The starting design was a 79-residue minibinder set against L-rhamnose mutarotase from a Christensenellaceae bacterium.

Target: MKKRYCFVIEINEDQMEDYVALHKNPWPETLKGLKDAGADELVIYRYKNFSILFYECEDINKVYKLWGANETCPKWNERLKNAYKISPKIDGSGDVETLEKIFDLNQQLAGKLEPY

Starting design: LKEELKELYKSIKDPKLRKELMKLFGESGLEDEYMAEAISTVKRGLNMAESAGDIEKYRPIIIDNVKDIIRENKEAKAQ

The predicted pose of the binder on its target:
């Protein structure tokens, strides 16, 4: 069953433009690795020095467990190590801290809001 | 889903993984939603293992992900 998740990464000010540029022209292996790990949809928005990530997937923690085992994951995170100021765990070492979902139109129409 | 599961077992080249998954799926009594998720995550893990050429790395991850789904179904039933 597909669920919706959102989390935020605070990016260091002096690295934000590089972060944005990299995500607009990313490594093909990062794209494949995330898709293969189960990131059915991943859309990222920038607000100031915050990166806001929206996922649709069956289970974000299982996505990151598989993605974290992919050899590209540590290379990607090393490329961005100076960019991450405040981040949830995105290397598969633990659960990803996500934002609380407070509204979902289709779930409410179906009678009940679910946590994801 | 039962036919899908049988096809999954046939596709698993690693005997250790196939045996462990047959045990887990056979003992768990997973409801259909959870079974579909478990099959999906196994397929993803197998594809990644094949791409990396490294079943040893991915076997425990696949097994742990299936165990997590089994636990989630038990918790949902208890509610």

All structures, and the effect of every mutation, came from computational prediction rather than measurement.

The binder lay against the target with helices 3 and 4. On helix 3, M48 nestled among target D36, A37, L66 and N70, S40 hydrogen-bonded to target E58, and R44 formed a salt bridge with target D40. On helix 4, K57 and Y58 hydrogen-bonded to the target backbone around A69, while D68 and E72 paired with target K65 and K62, respectively. This design was the first incumbent.

## Trial 1: M48I and D68H

M48I with D68H was predicted to diminish binding sharply. Methionine's flexible chain gave way to a branched one, and the aspartate paired with target K65 lost its negative charge. The variant could not be placed reliably, and neither mutation could be singled out.

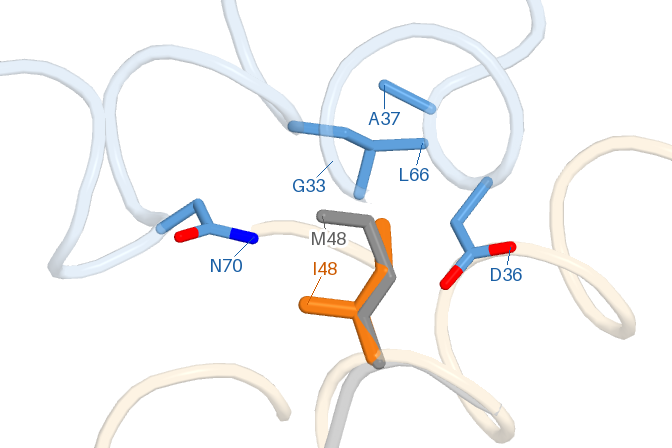
M48I overlaid on the earlier pose near target D36, A37, L66 and N70, with the old side chain gray, the new one orange and target residues blue. Each close-up shows one of several predicted models, with close polar atoms joined by dashes; some don't hold up in repeat predictions, and the text doesn't count them.

## Trial 2: K57W and I69E

With K57W and I69E, computed binding fell steeply. Binder K57 had hydrogen-bonded to the backbone of target A69, and binder I69 had rested against target K62. Disturbing either contact could have mattered, but no dependable pose emerged.

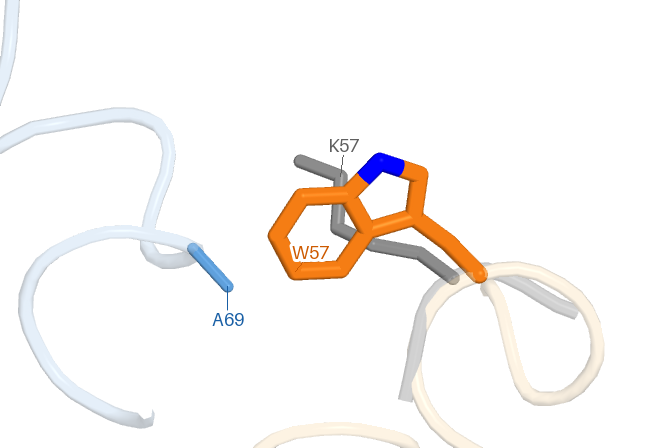
K57W overlaid on the earlier pose beside target A69.

## Trial 3: N47Y and M48R

N47Y plus M48R was expected to hurt badly. Binder N47 had only grazed target D36, whereas M48 was well packed. A charge beside nonpolar target A37 and L66 was a plausible cost, although the paired change and uncertain placement left this unproven.

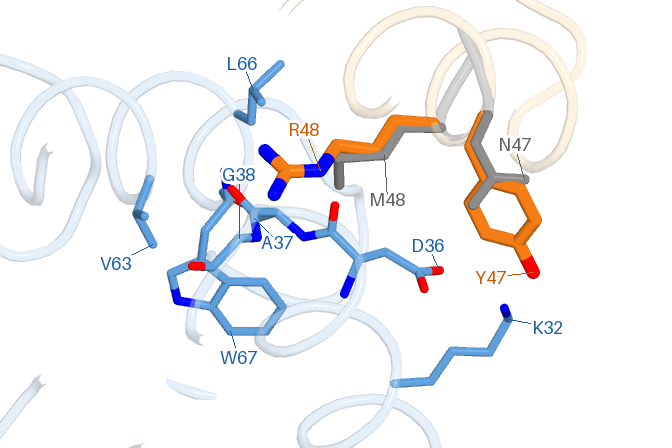
M48R and N47Y overlaid on the earlier pose near target K32, D36, A37 and L66.

## Trial 4: N47K and A52N

Together, N47K and A52N were predicted to boost binding, and the variant became the incumbent. Binder K47 packed against target D36 and formed a salt bridge with it, as suits a long, positive side chain. Binder N52 reached target N70 and hydrogen-bonded to the backbone of target E71, where alanine had made no lasting contact. Binder Y58 also gained a hydrogen bond to the backbone of target L66.

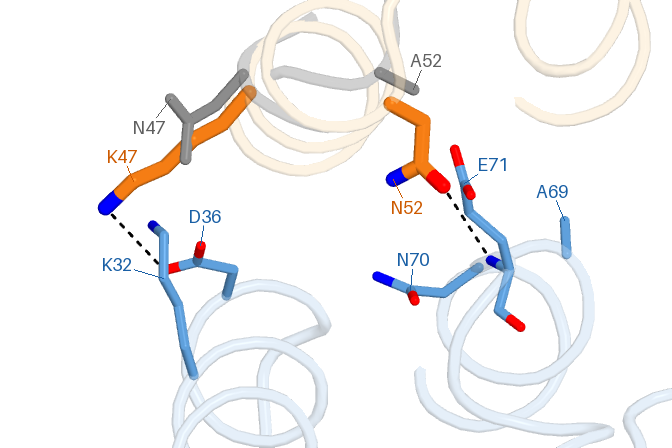
N47K and A52N with target K32, D36, N70 and E71.

## Trial 5: E37Q

E37Q left computed binding essentially unchanged and was not kept. It removed a negative charge from helix 3 near target D59, but packing against target E58 faded and binder E33 lost target M1. These effects may have cancelled.

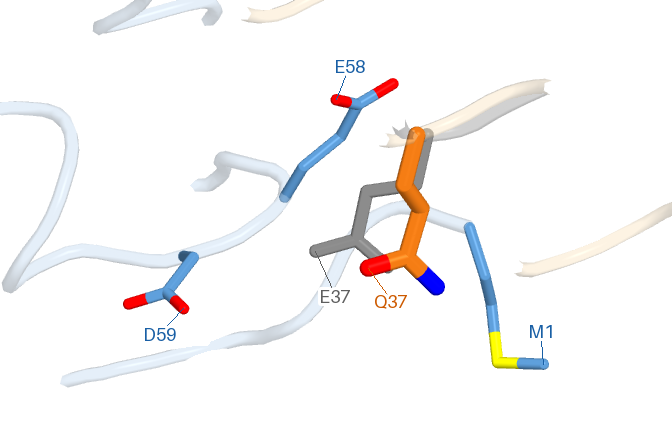
E37Q with target M1, E58 and D59.

## Trial 6: N65L

After N65L, computed binding went up, giving a new incumbent. On helix 4, asparagine had packed only against target K62, whereas leucine also reached target K65 and L66. A nonpolar side chain probably better suited this patch of leucine and lysine hydrocarbon stems. Binder R44 also gained a salt bridge to target E58, while binder E37 and I61 lost packing.

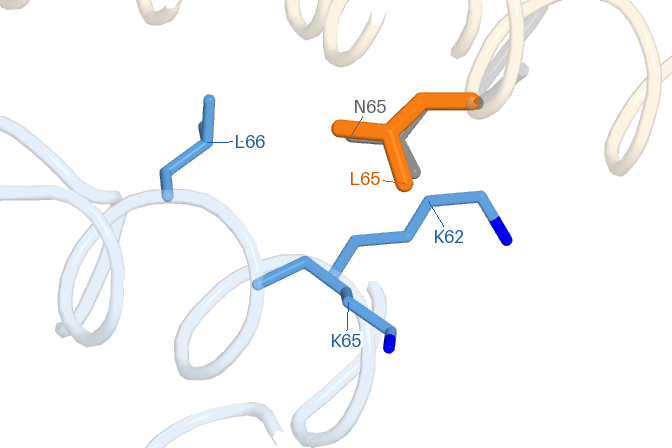
N65L with target K62, K65 and L66.

## Trial 7: K57M and D68A

K57M combined with D68A was predicted to diminish binding greatly, leaving no trustworthy pose. Methionine lacks the amino group with which lysine could bond to the backbone of target A69. Binder D68 by then only brushed target K62, so suspicion fell on K57M, though it was not isolated.

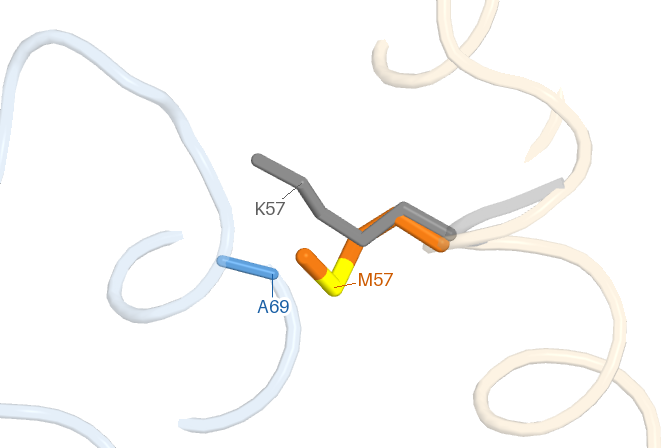
K57M with target A69.

## Trial 8: K47N

The reversion K47N was expected to hurt, so lysine stayed. Asparagine lost both the packing and the salt bridge with target D36, suggesting that lysine had contributed to the gain in trial 4.

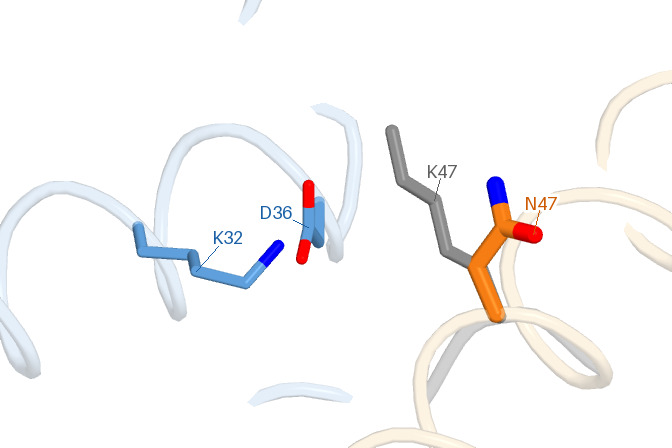
K47N with target K32 and D36.

## Trial 9: R44N

R44N was predicted to boost binding and was carried forward. Arginine had touched target G38 and paired with target E58; the shorter asparagine settled against target D36 and A37. Binder M48 now reached target W67 and binder E37 regained target E58, although binder K47 lost its salt bridge. A closer fit of helix 3 may have outweighed the lost charge pairs.

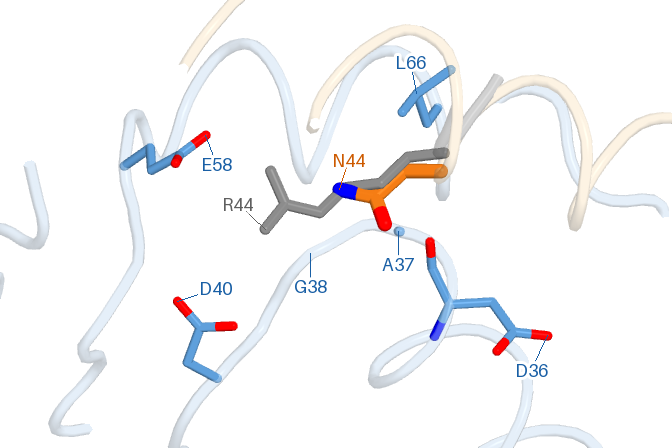
R44N with target D36, A37, G38 and E58.

## Trial 10: I61V and L65W

With I61V and L65W, computed binding dropped far below the incumbent's. Binder I61 had only skimmed the target, while L65 lay against target K62, K65 and L66. Tryptophan may have been too bulky there, but no reliable pose or single mutation confirmed this.

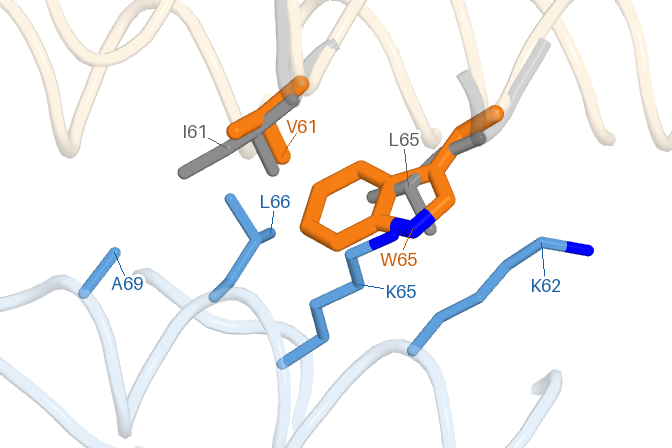
L65W and I61V with target K62, K65, L66 and A69.

## Trial 11: Y58R

Y58R was expected to hurt severely. Tyrosine had packed against target L66 and A69 and hydrogen-bonded to the target backbone at L66, A69 and N70. Flexible, charged arginine presumably could not replace that ring and hydroxyl, and the binder's placement became uncertain.

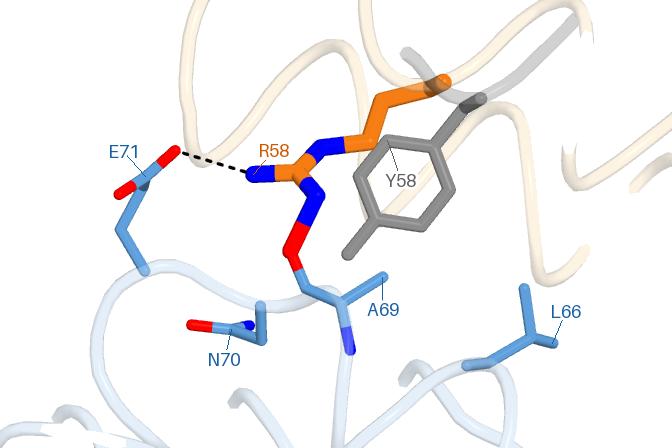
Y58R with target L66, A69, N70 and E71.

## Trial 12: L65K

L65K sent computed binding down sharply, with no convincing pose. It put a positive charge opposite target K62 and K65, so repulsion probably compounded the loss of leucine's nonpolar packing.

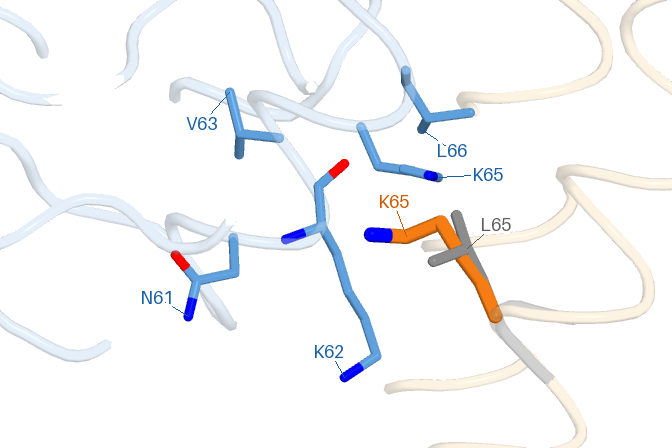
L65K overlaid on the earlier pose near target K62, K65 and L66.

## Trial 13: G45E

For G45E, the prediction was greatly diminished binding. This helix 3 glycine had sat just within reach of target L66, possibly leaving no room for a large, charged side chain. No secure pose was available to check this.

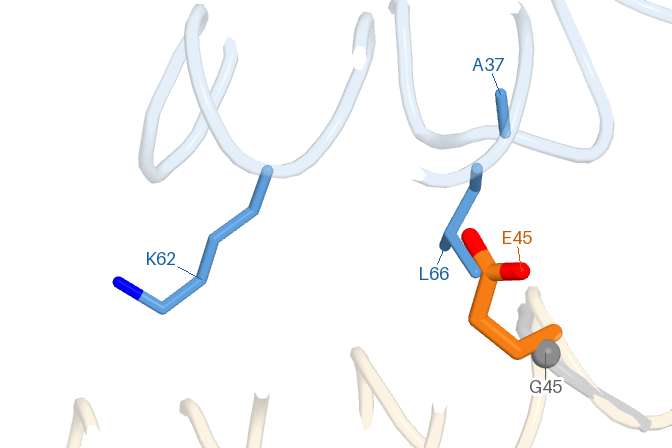
G45E overlaid on the earlier pose near target A37, K62 and L66.

## Trial 14: Y58K

Y58K brought a large fall in computed binding. Lysine kept the packing and backbone hydrogen bond at target A69 but lost target L66 and N70, and binder K57 lost its own hydrogen bond. New bonds from binder S51 to target K32 and D36 evidently did not compensate. As with arginine, a flexible cation seemed a poor substitute for tyrosine.

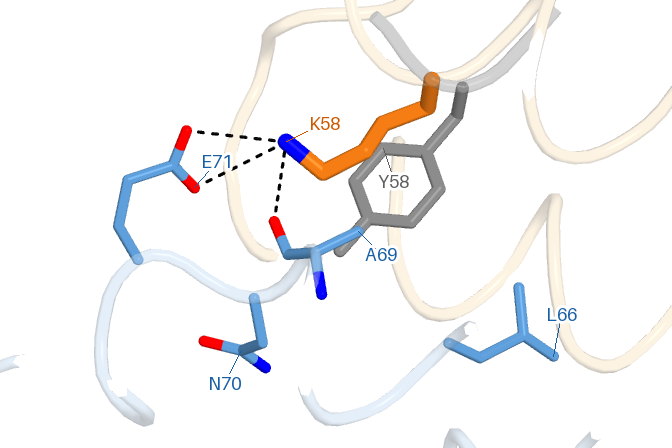
Y58K with target L66, A69, N70 and E71.

## Trial 15: N52A and L65N

The reversions N52A and L65N were together expected to hurt, and the incumbent stood. Binder A52 let go of target N70 and E71, while binder N65 retained only target K62. The hydrogen bond from binder S40 to target E58 also disappeared. This trial alone could not apportion the loss.

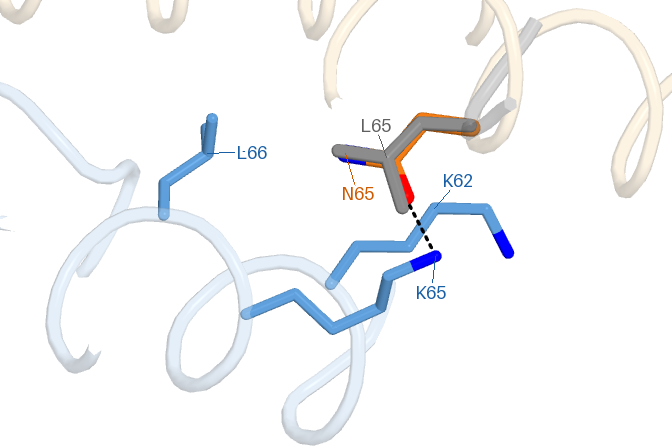
L65N with target K62, K65 and L66.

## Trial 16: S40P and L65F

S40P with L65F was predicted to diminish binding drastically. Phenylalanine touched the same target residues as leucine, but proline lost serine's hydrogen bond to target E58, and binder E33, E37 and N44 all lost packing. Proline may have distorted helix 3, although a cost from phenylalanine could not be excluded.

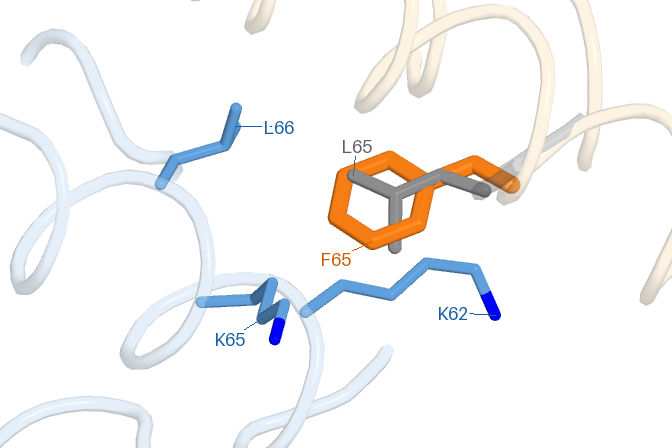
L65F with target K62, K65 and L66.

## Trial 17: N52A

With N52A alone, computed binding held about level, and asparagine was retained. Its contacts with target N70 and E71 vanished, so they appeared dispensable, or were offset by a new hydrogen bond from binder S51 to target K32. This pointed to L65N as the main cost in trial 15.

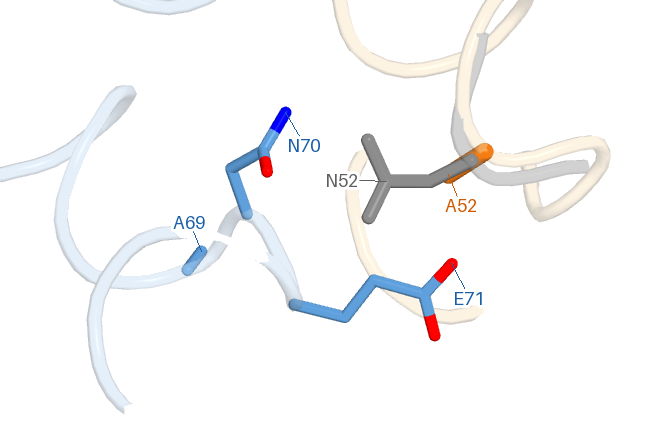
N52A with target A69, N70 and E71.

## Trial 18: M48Y

M48Y was expected to hurt greatly and was discarded. Methionine had fitted among target D36, A37, L66, W67 and N70. A rigid, wider ring probably could not adapt to that space, though the variant gave no reliable pose.

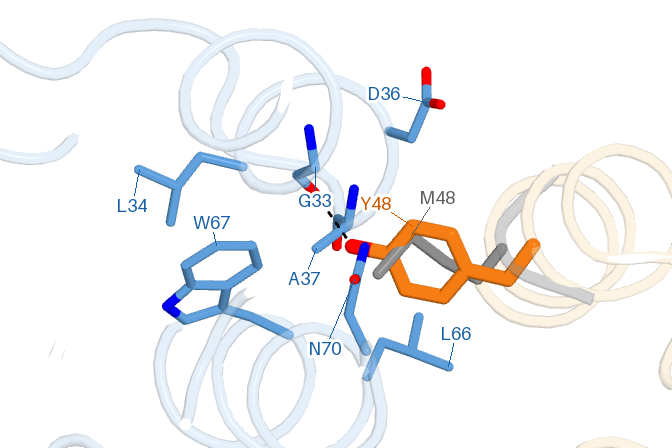
M48Y with target D36, A37, L66, W67 and N70.

## Final design and target preferences

The best design carried R44N, N47K, A52N and N65L, and its predicted binding was far better than at the start.

Final design: LKEELKELYKSIKDPKLRKELMKLFGESGLEDEYMAEAISTVKNGLKMAESNGDIEKYRPIIIDLVKDIIRENKEAKAQ

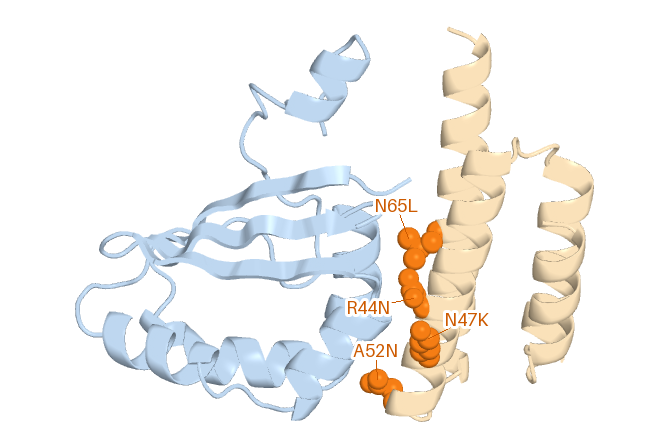
The final complex, with the target pale blue, the binder pale orange and side chains that differ from the start as orange spheres.

The predictions favored an interface built around target L66 by three binder residues: flexible, nonpolar M48, aromatic Y58 with its hydrogen bonds to the target backbone, and aliphatic L65. Near target D36, they preferred compact asparagine over arginine at binder position 44, and lysine over asparagine at 47. Binder S40 and K57 seemed worth keeping as hydrogen-bond donors, although each was changed only alongside another residue. E37Q and N52A were tolerated.

The predictions disfavored tyrosine at binder position 48, lysine or arginine at 58, glutamate in place of G45, and a positive charge at 65 facing the target's lysines. Paired mutations argued more tentatively against isoleucine or arginine at binder position 48, aromatic bulk at 65 and proline within helix 3.